Reshaping a minibinder against a bacterial DUF1844 protein

The starting design was a helical minibinder of 89 residues, modelled with its third helix lying across a bacterial DUF1844 domain-containing protein. Every structure and effect on binding described here was a prediction, plausible perhaps, but never measured.

The target: MAGCHKGDCGLSFGGAFMEEEQEDNPNYQFMSLVYSLSQTAMMQLGKITNPLTGKMERNIVQAKATIDMMEMLKEKTKGNLTRTEEKMILTNLSNLYLNYSDEVNKEPAQPDKPGSEKQEEKK

The starting binder: GLEELLERVIERARKVLQMAREGDEDFEDAAEAFIESVDKVIKVLLKRIKRTDDPDERMVLMEVISFFYSIQLLIFMAVMEYRLRKANQ

The predicted pose of the binder on its target:
């Protein structure tokens, strides 16, 4: 009496395993978006140069808004990303949070002080 | 080529941001038109990325698309800041 398995195979796809062999092919639009949000937030934190002004300009309020957008993107896509996509968004968010915390611990509301020169040569 | 396209997009973005600094009443319309025009370019580049078998070309295209998204986001954030100021009067 072994016929009970023919009609109801335990094919409850966990989903993830079947997708990975072909699927570590990330959606490049998603990857490009995540990377762009990271770069934009870093520009707004004053950590990299803004290509539109040629200057390092600091706007902590805007940086927070950009990070919040990326956090919302992570939440809305939870459970729907390839491993590559998930790793990228989580890694970039972690890095942004560290840099945001670093900037918030500095003097607030002094974005254009020329005296905040960093000693880049020591590095 | 891509370099000329990049330079043109940057120059247009700078002009739109300057309108915001100057309080130009056409700023929001110009920003929307700019974002739309870049979106059309991004769509073309996304089609190229799907069709190429060359991983080096794919990487370059992704970087260019990412750069255009960053430019659009900077313009979009300028619009949102403008609108928030008006809402908080």
């Amino acid at each position: 009496m072994a016929g009970c398995h023919k009609g109801d195979c335990g094919l409850s796809f966990g989903g993830a395993f079947m997708e990975e062999e072909q699927e570590d092919n990330p959606n490049y639009q998603f990857m490009s978006l995540v990377y762009s949000l990271s770069q934009t937030a870093m520009m707004q934190l004053g950590k990299i140069t803004n290509p539109l002004t040629g200057k390092m300009e600091r706007n902590i309020v805007q940086a927070k808004a950009t990070i919040d957008m990326m956090e919302m993107l992570k939440e809305k896509t939870k459970g729907n990303l390839t491993r590559t996509e998930e790793k990228m968004i989580l890694t970039n968010l972690s890095n942004l949070y560290l840099n945001y915390s670093d900037e918030v611990n500095k003097e607030p509301a002094q974005p254009d002080k020329p005296g905040s020169e960093k000693q880049e040569e020591k590095k | 080529g891509l370099e000329e396209l990049l330079e043109r997009v940057i120059e247009r973005a700078r002009k739109v941001l300057q309108m915001a600094r100057e309080g130009d009443e056409d700023f929001e319309d110009a920003a929307e038109a700019f974002i739309e025009s870049v979106d059309k370019v991004i769509k073309v580049l996304l089609k190229r990325i799907k069709r190429t078998d060359d991983p080096d070309e794919r990487m370059v295209l992704m970087e260019v698309i990412s750069f255009f998204y960053s430019i659009q986001l900077l313009i979009f954030m300028a619009v949102m800041e403008y609108r928030l100021r008006k809402a908080n009067q």

At one end of the interface, binder residues I49, R58 and M62 gathered around the target's Y28. In the middle, the binder's S66 and S70 hydrogen-bonded to the target backbone at S32 and S36, and farther along, its M77 met the target's Q62, A65 and M69. To the side, the binder's first helix held a target loop containing P51 and L52. Each round made one replacement in the running best and was judged against it.

In round one, the binder replacement I49L scored above the starting design and became the running best. Both side chains rested against the target's Y28, so moving the branch away from the backbone may simply have improved the fit. Elsewhere, the binder's S70 gained a hydrogen bond to the target's T40, while its Y69 lost nonpolar contact with Q29.

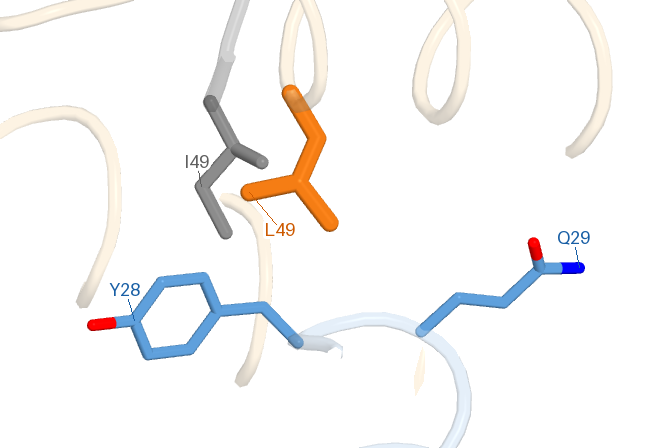
I49L beside target Y28 and Q29, with the old side chain gray, the new one orange and target residues blue. In every panel, a dashed line is a polar contact in that particular model; the text goes by what most predictions agree on, which may be fewer bonds.

Round two, M77I, was strongly disfavored by the calculation. Methionine, on the third helix, had only grazed the target around Q62, A65 and M69, and with isoleucine the complex could not be placed reliably. A shorter side chain branched near the backbone may have suited that reach poorly.

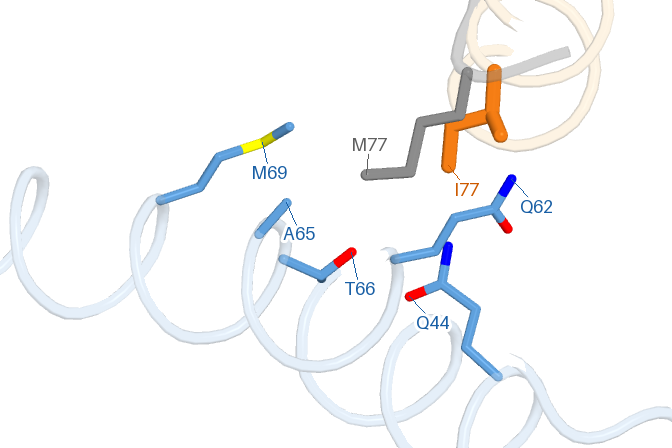
M77I with target Q44, Q62, A65, T66 and M69.

E81H, a helical turn farther along, ranked far lower in round three. Glutamate had hydrogen-bonded to the target's Q62, whereas histidine left the binding arrangement uncertain. Its rigid ring may have been unable to reproduce that bond.

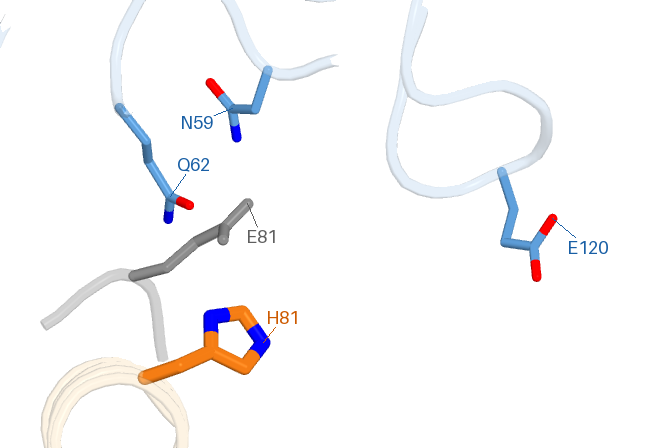
E81H with target N59, Q62 and E120.

Round four brought M62F, and the predicted effect was strongly negative. The binder's methionine had leaned on the target's Y28 and made a backbone hydrogen bond to S32. Phenylalanine yielded no dependable complex, perhaps because this spot needed a chain that could bend.

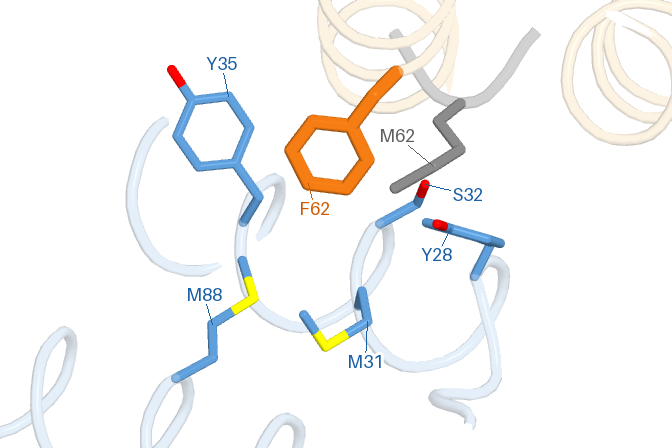
M62F with target Y28, M31, S32, Y35 and M88.

In round five, R58K scored below the running best. Arginine had lain against the target's Y28, which lysine only brushed. The charge was unchanged, suggesting that arginine's broad, flat end was what suited the aromatic ring.

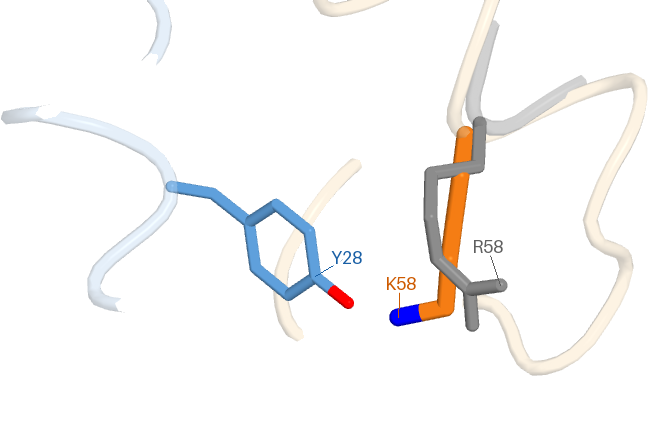
R58K near target Y28, with the old binder laid onto the new pose.

R85S, in round six, ranked about level and was not kept. Neither residue at this position, near the end of the third helix, made lasting contact with the target.

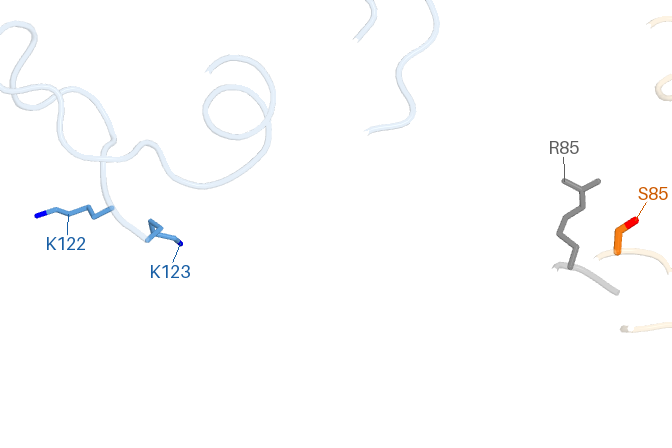
R85S with target K122 and K123.

Round seven's S66G was computed to be unfavorable. Serine had nestled against the target's S32 and hydrogen-bonded to its backbone, while glycine only skimmed S32, Y35 and S36. The binder's S70 also lost its hydrogen bonds, despite new nonpolar contacts nearby. Removing the hydroxyl probably loosened this polar center, and glycine also tends to destabilize helices.

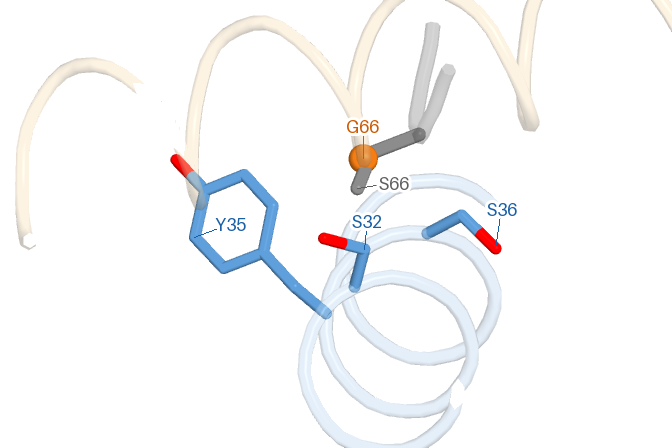
S66G with target S32, Y35 and S36.

For S70N, in round eight, the predicted effect was large and negative. Serine had hydrogen-bonded to the target's T40 and the backbone of S36, but asparagine gave no trustworthy arrangement. Its larger amide may not have fitted where the helices approached so closely.

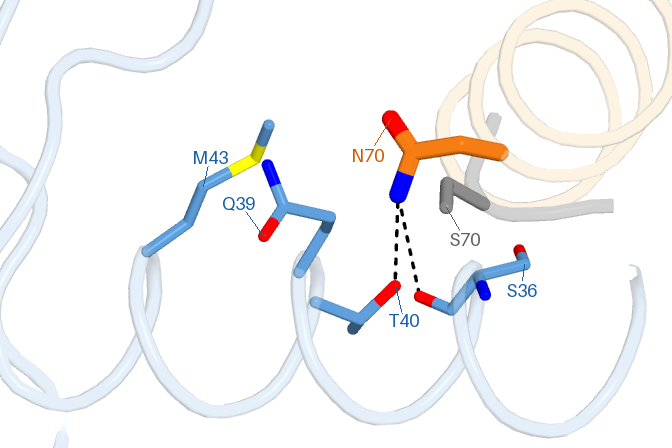
S70N with target S36, Q39, T40 and M43.

Round nine tried R58F, which scored far below the running best. Arginine's contact with the target's Y28 gave way to an unsettled complex. Taken with the lysine result, this suggested that neither charge nor a flat surface alone could stand in for arginine.

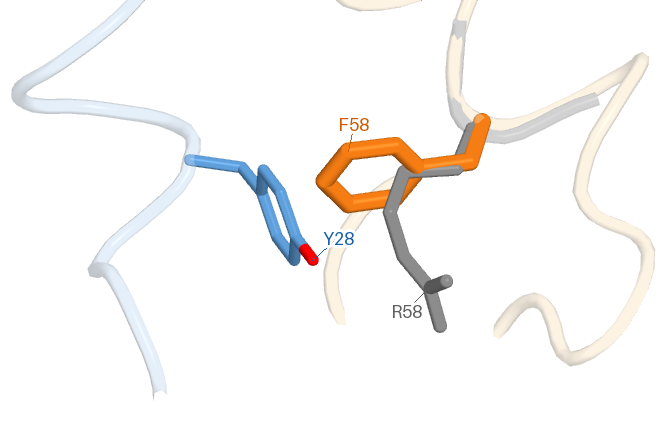
R58F near target Y28, with the variant laid onto the earlier design's pose.

The calculation strongly disfavored L49A in round ten. Leucine had reached from the second helix to the target's Y28, but alanine scarcely met it, and the binder's Y69 lost contact with L33. A methyl group was probably too small to cover the ring.

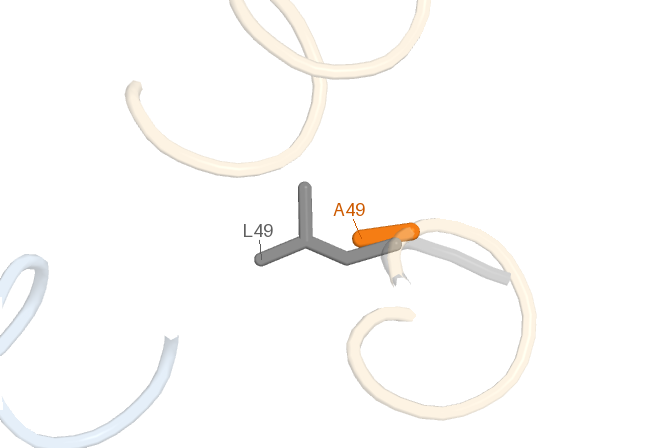
L49A with the old binder laid onto the new pose and no target residue close enough to draw.

In round eleven, L46Y ranked lower. Leucine, also on the second helix, had touched the target's Q29, and tyrosine added Y28. However, the binder's Y69 lost L33 and its S70 lost the bond to T40, so the bulkier ring may have gained local contact at the center's expense.

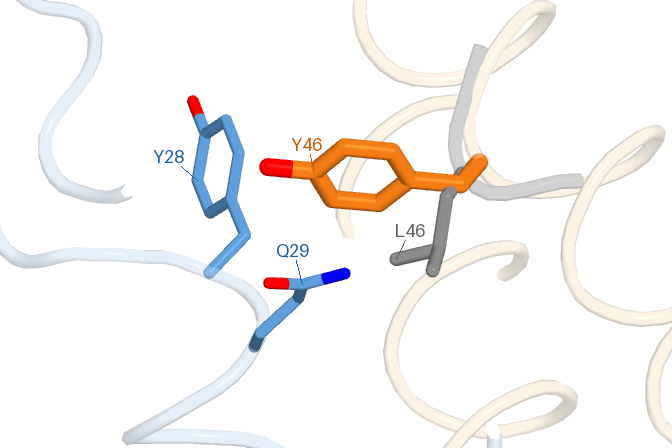
L46Y with target Y28 and Q29, the old binder laid onto the new pose.

Round twelve's R14L was computed to be highly unfavorable. From the first helix, arginine had hydrogen-bonded to the backbone of the target's P51 and rested on L52. With leucine, whose side chain cannot donate such a bond, the binder's placement became uncertain, suggesting that the loop needed a polar anchor.

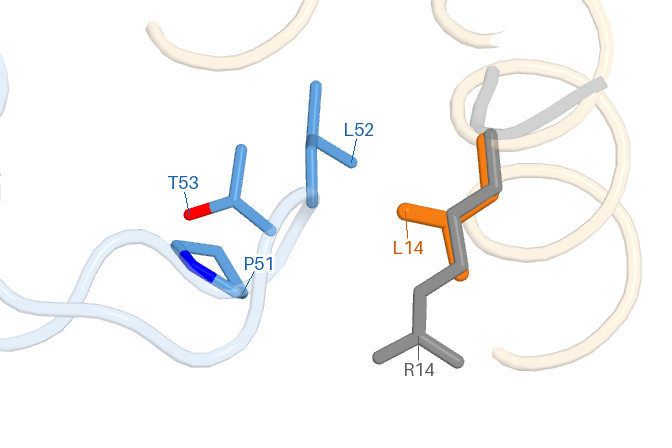
R14L near target P51, L52 and T53, with the variant laid onto the earlier design's pose.

Round thirteen's L17Y ranked far higher and joined I49L in the running best. Leucine had touched only L52 of the target loop, while tyrosine spanned L52 and T53. The broader ring presumably covered the loop better, even though the binder's A13 lost its contact with L52.

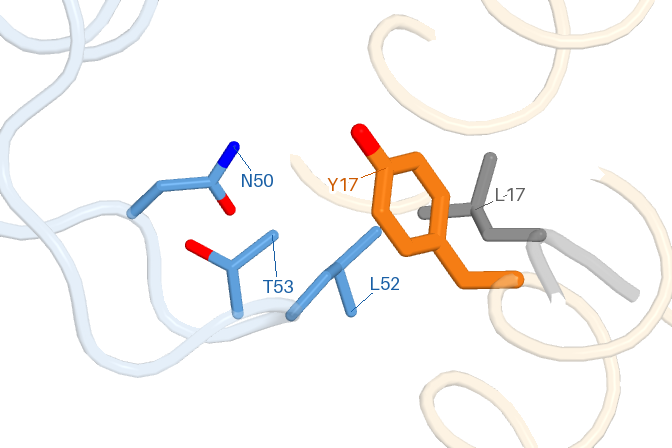
L17Y with target N50, L52 and T53.

In round fourteen, S70T scored below this updated design. Threonine still hydrogen-bonded to the target's S36 and reached M43, but serine's bond to T40 was gone, and the binder's S66 and Y69 lost contact with S36. As with asparagine, extra bulk seemed to disturb a tight spot.

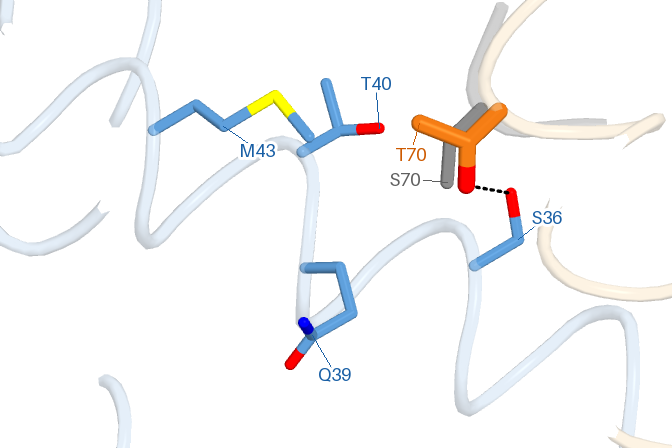
S70T with target S36, Q39, T40 and M43.

M77F was favored by the calculation in round fifteen and was carried forward. In the running best, methionine had made firm contact only with the target's Q62, whereas phenylalanine lay across Q62, A65 and M69. Its ring apparently supplied a reach and breadth that isoleucine had lacked.

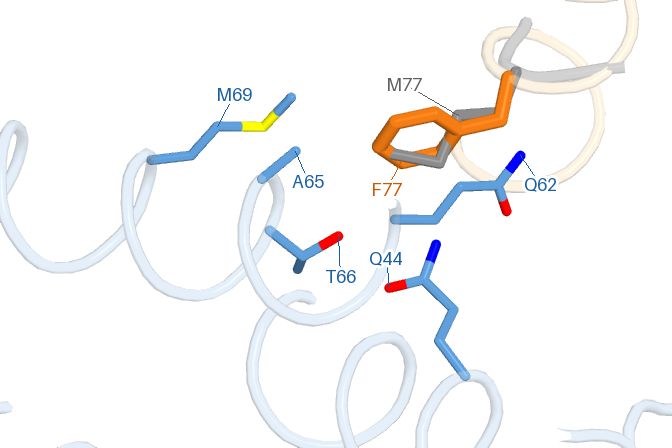
M77F with target Q44, Q62, A65, T66 and M69.

Round sixteen's L49K had a strongly negative predicted effect. Lysine touched the target's Y28 as leucine had, but the binder's M62, I65 and Y69 lost their respective contacts with Y28, S32 and L33. A charge in this nonpolar cluster may have unsettled its neighbors.

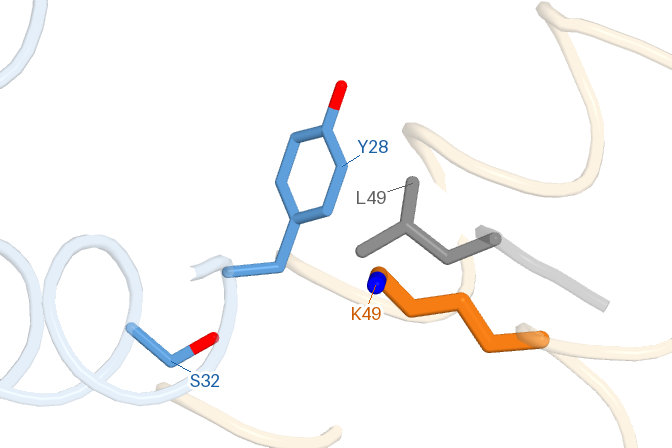
L49K with target Y28 and S32.

L49Y ranked far lower in round seventeen. Tyrosine also kept leucine's contact with the target's Y28, and the same neighboring contacts vanished as with lysine. Touching Y28 was evidently not enough, and the position seemed to need leucine's size and shape as well as its nonpolar character.

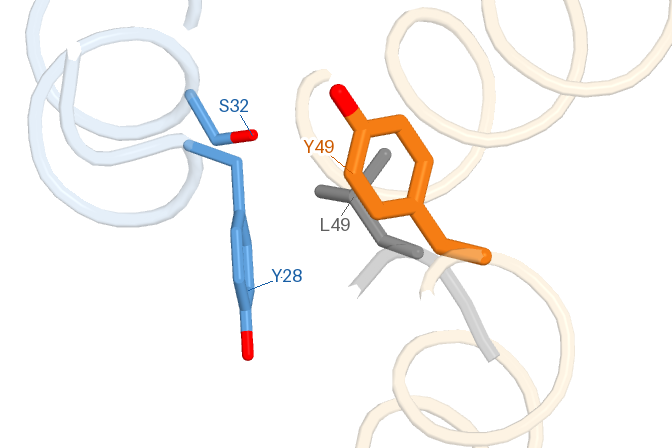
L49Y with target Y28 and S32.

In round eighteen, A13F scored far below the running best. Alanine had hardly reached the target's L52, while phenylalanine pressed against it amid several new binder contacts with that residue. Yet the binder's Y17 lost L52, its I71 lost P51 and its S66 lost close contact with S32. The added ring probably competed with Y17 and shifted the fit.

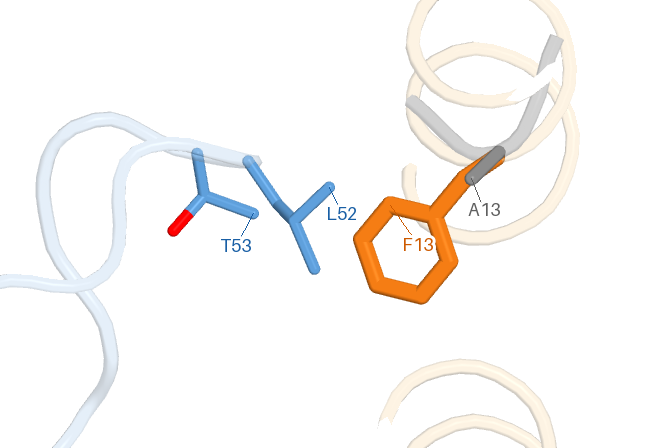
A13F with target L52 and T53.

The best design overall combined L17Y/I49L/M77F. It ranked far higher than the start, and its interface was predicted with confidence.

The final binder: GLEELLERVIERARKVYQMAREGDEDFEDAAEAFIESVDKVIKVLLKRLKRTDDPDERMVLMEVISFFYSIQLLIFFAVMEYRLRKANQ

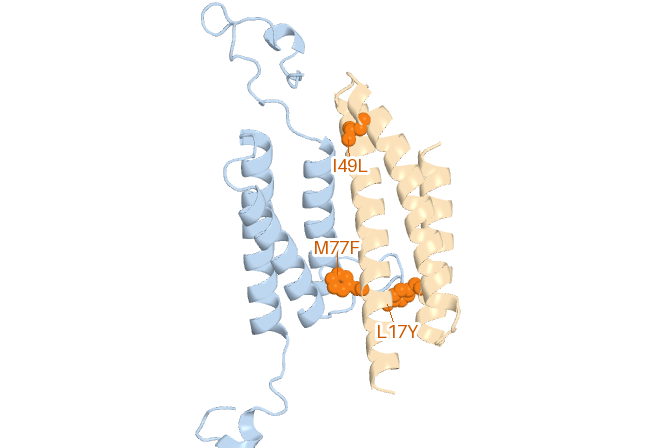
The whole final complex, with the target pale blue, the binder pale orange and the side chains that differ from the start as orange spheres.

What did this target want from a binder? Around its Y28 and Q29, the predictions favored leucines at binder positions 46 and 49, arginine at 58 and flexible methionine at 62. Aromatic replacements were disfavored at each of these, as were alanine or lysine at 49 and lysine at 58. Along the target's S32, S36 and T40, they favored small hydrogen-bonding serines at 66 and 70, with glycine at 66 and larger side chains at 70 best avoided. The binder's Y69 also contributed there, though it was never varied.

At the target's P51, L52 and T53 loop, the predictions favored arginine at 14 to bond to the backbone, tyrosine at 17 for coverage and a small residue at 13 to leave room. Over the target's Q62, A65 and M69, they favored phenylalanine at 77 and disfavored isoleucine. Glutamate was preferred to histidine at 81, although it was not among the final contacts. Overall, added bulk was favored where it extended coverage without costing the central contacts.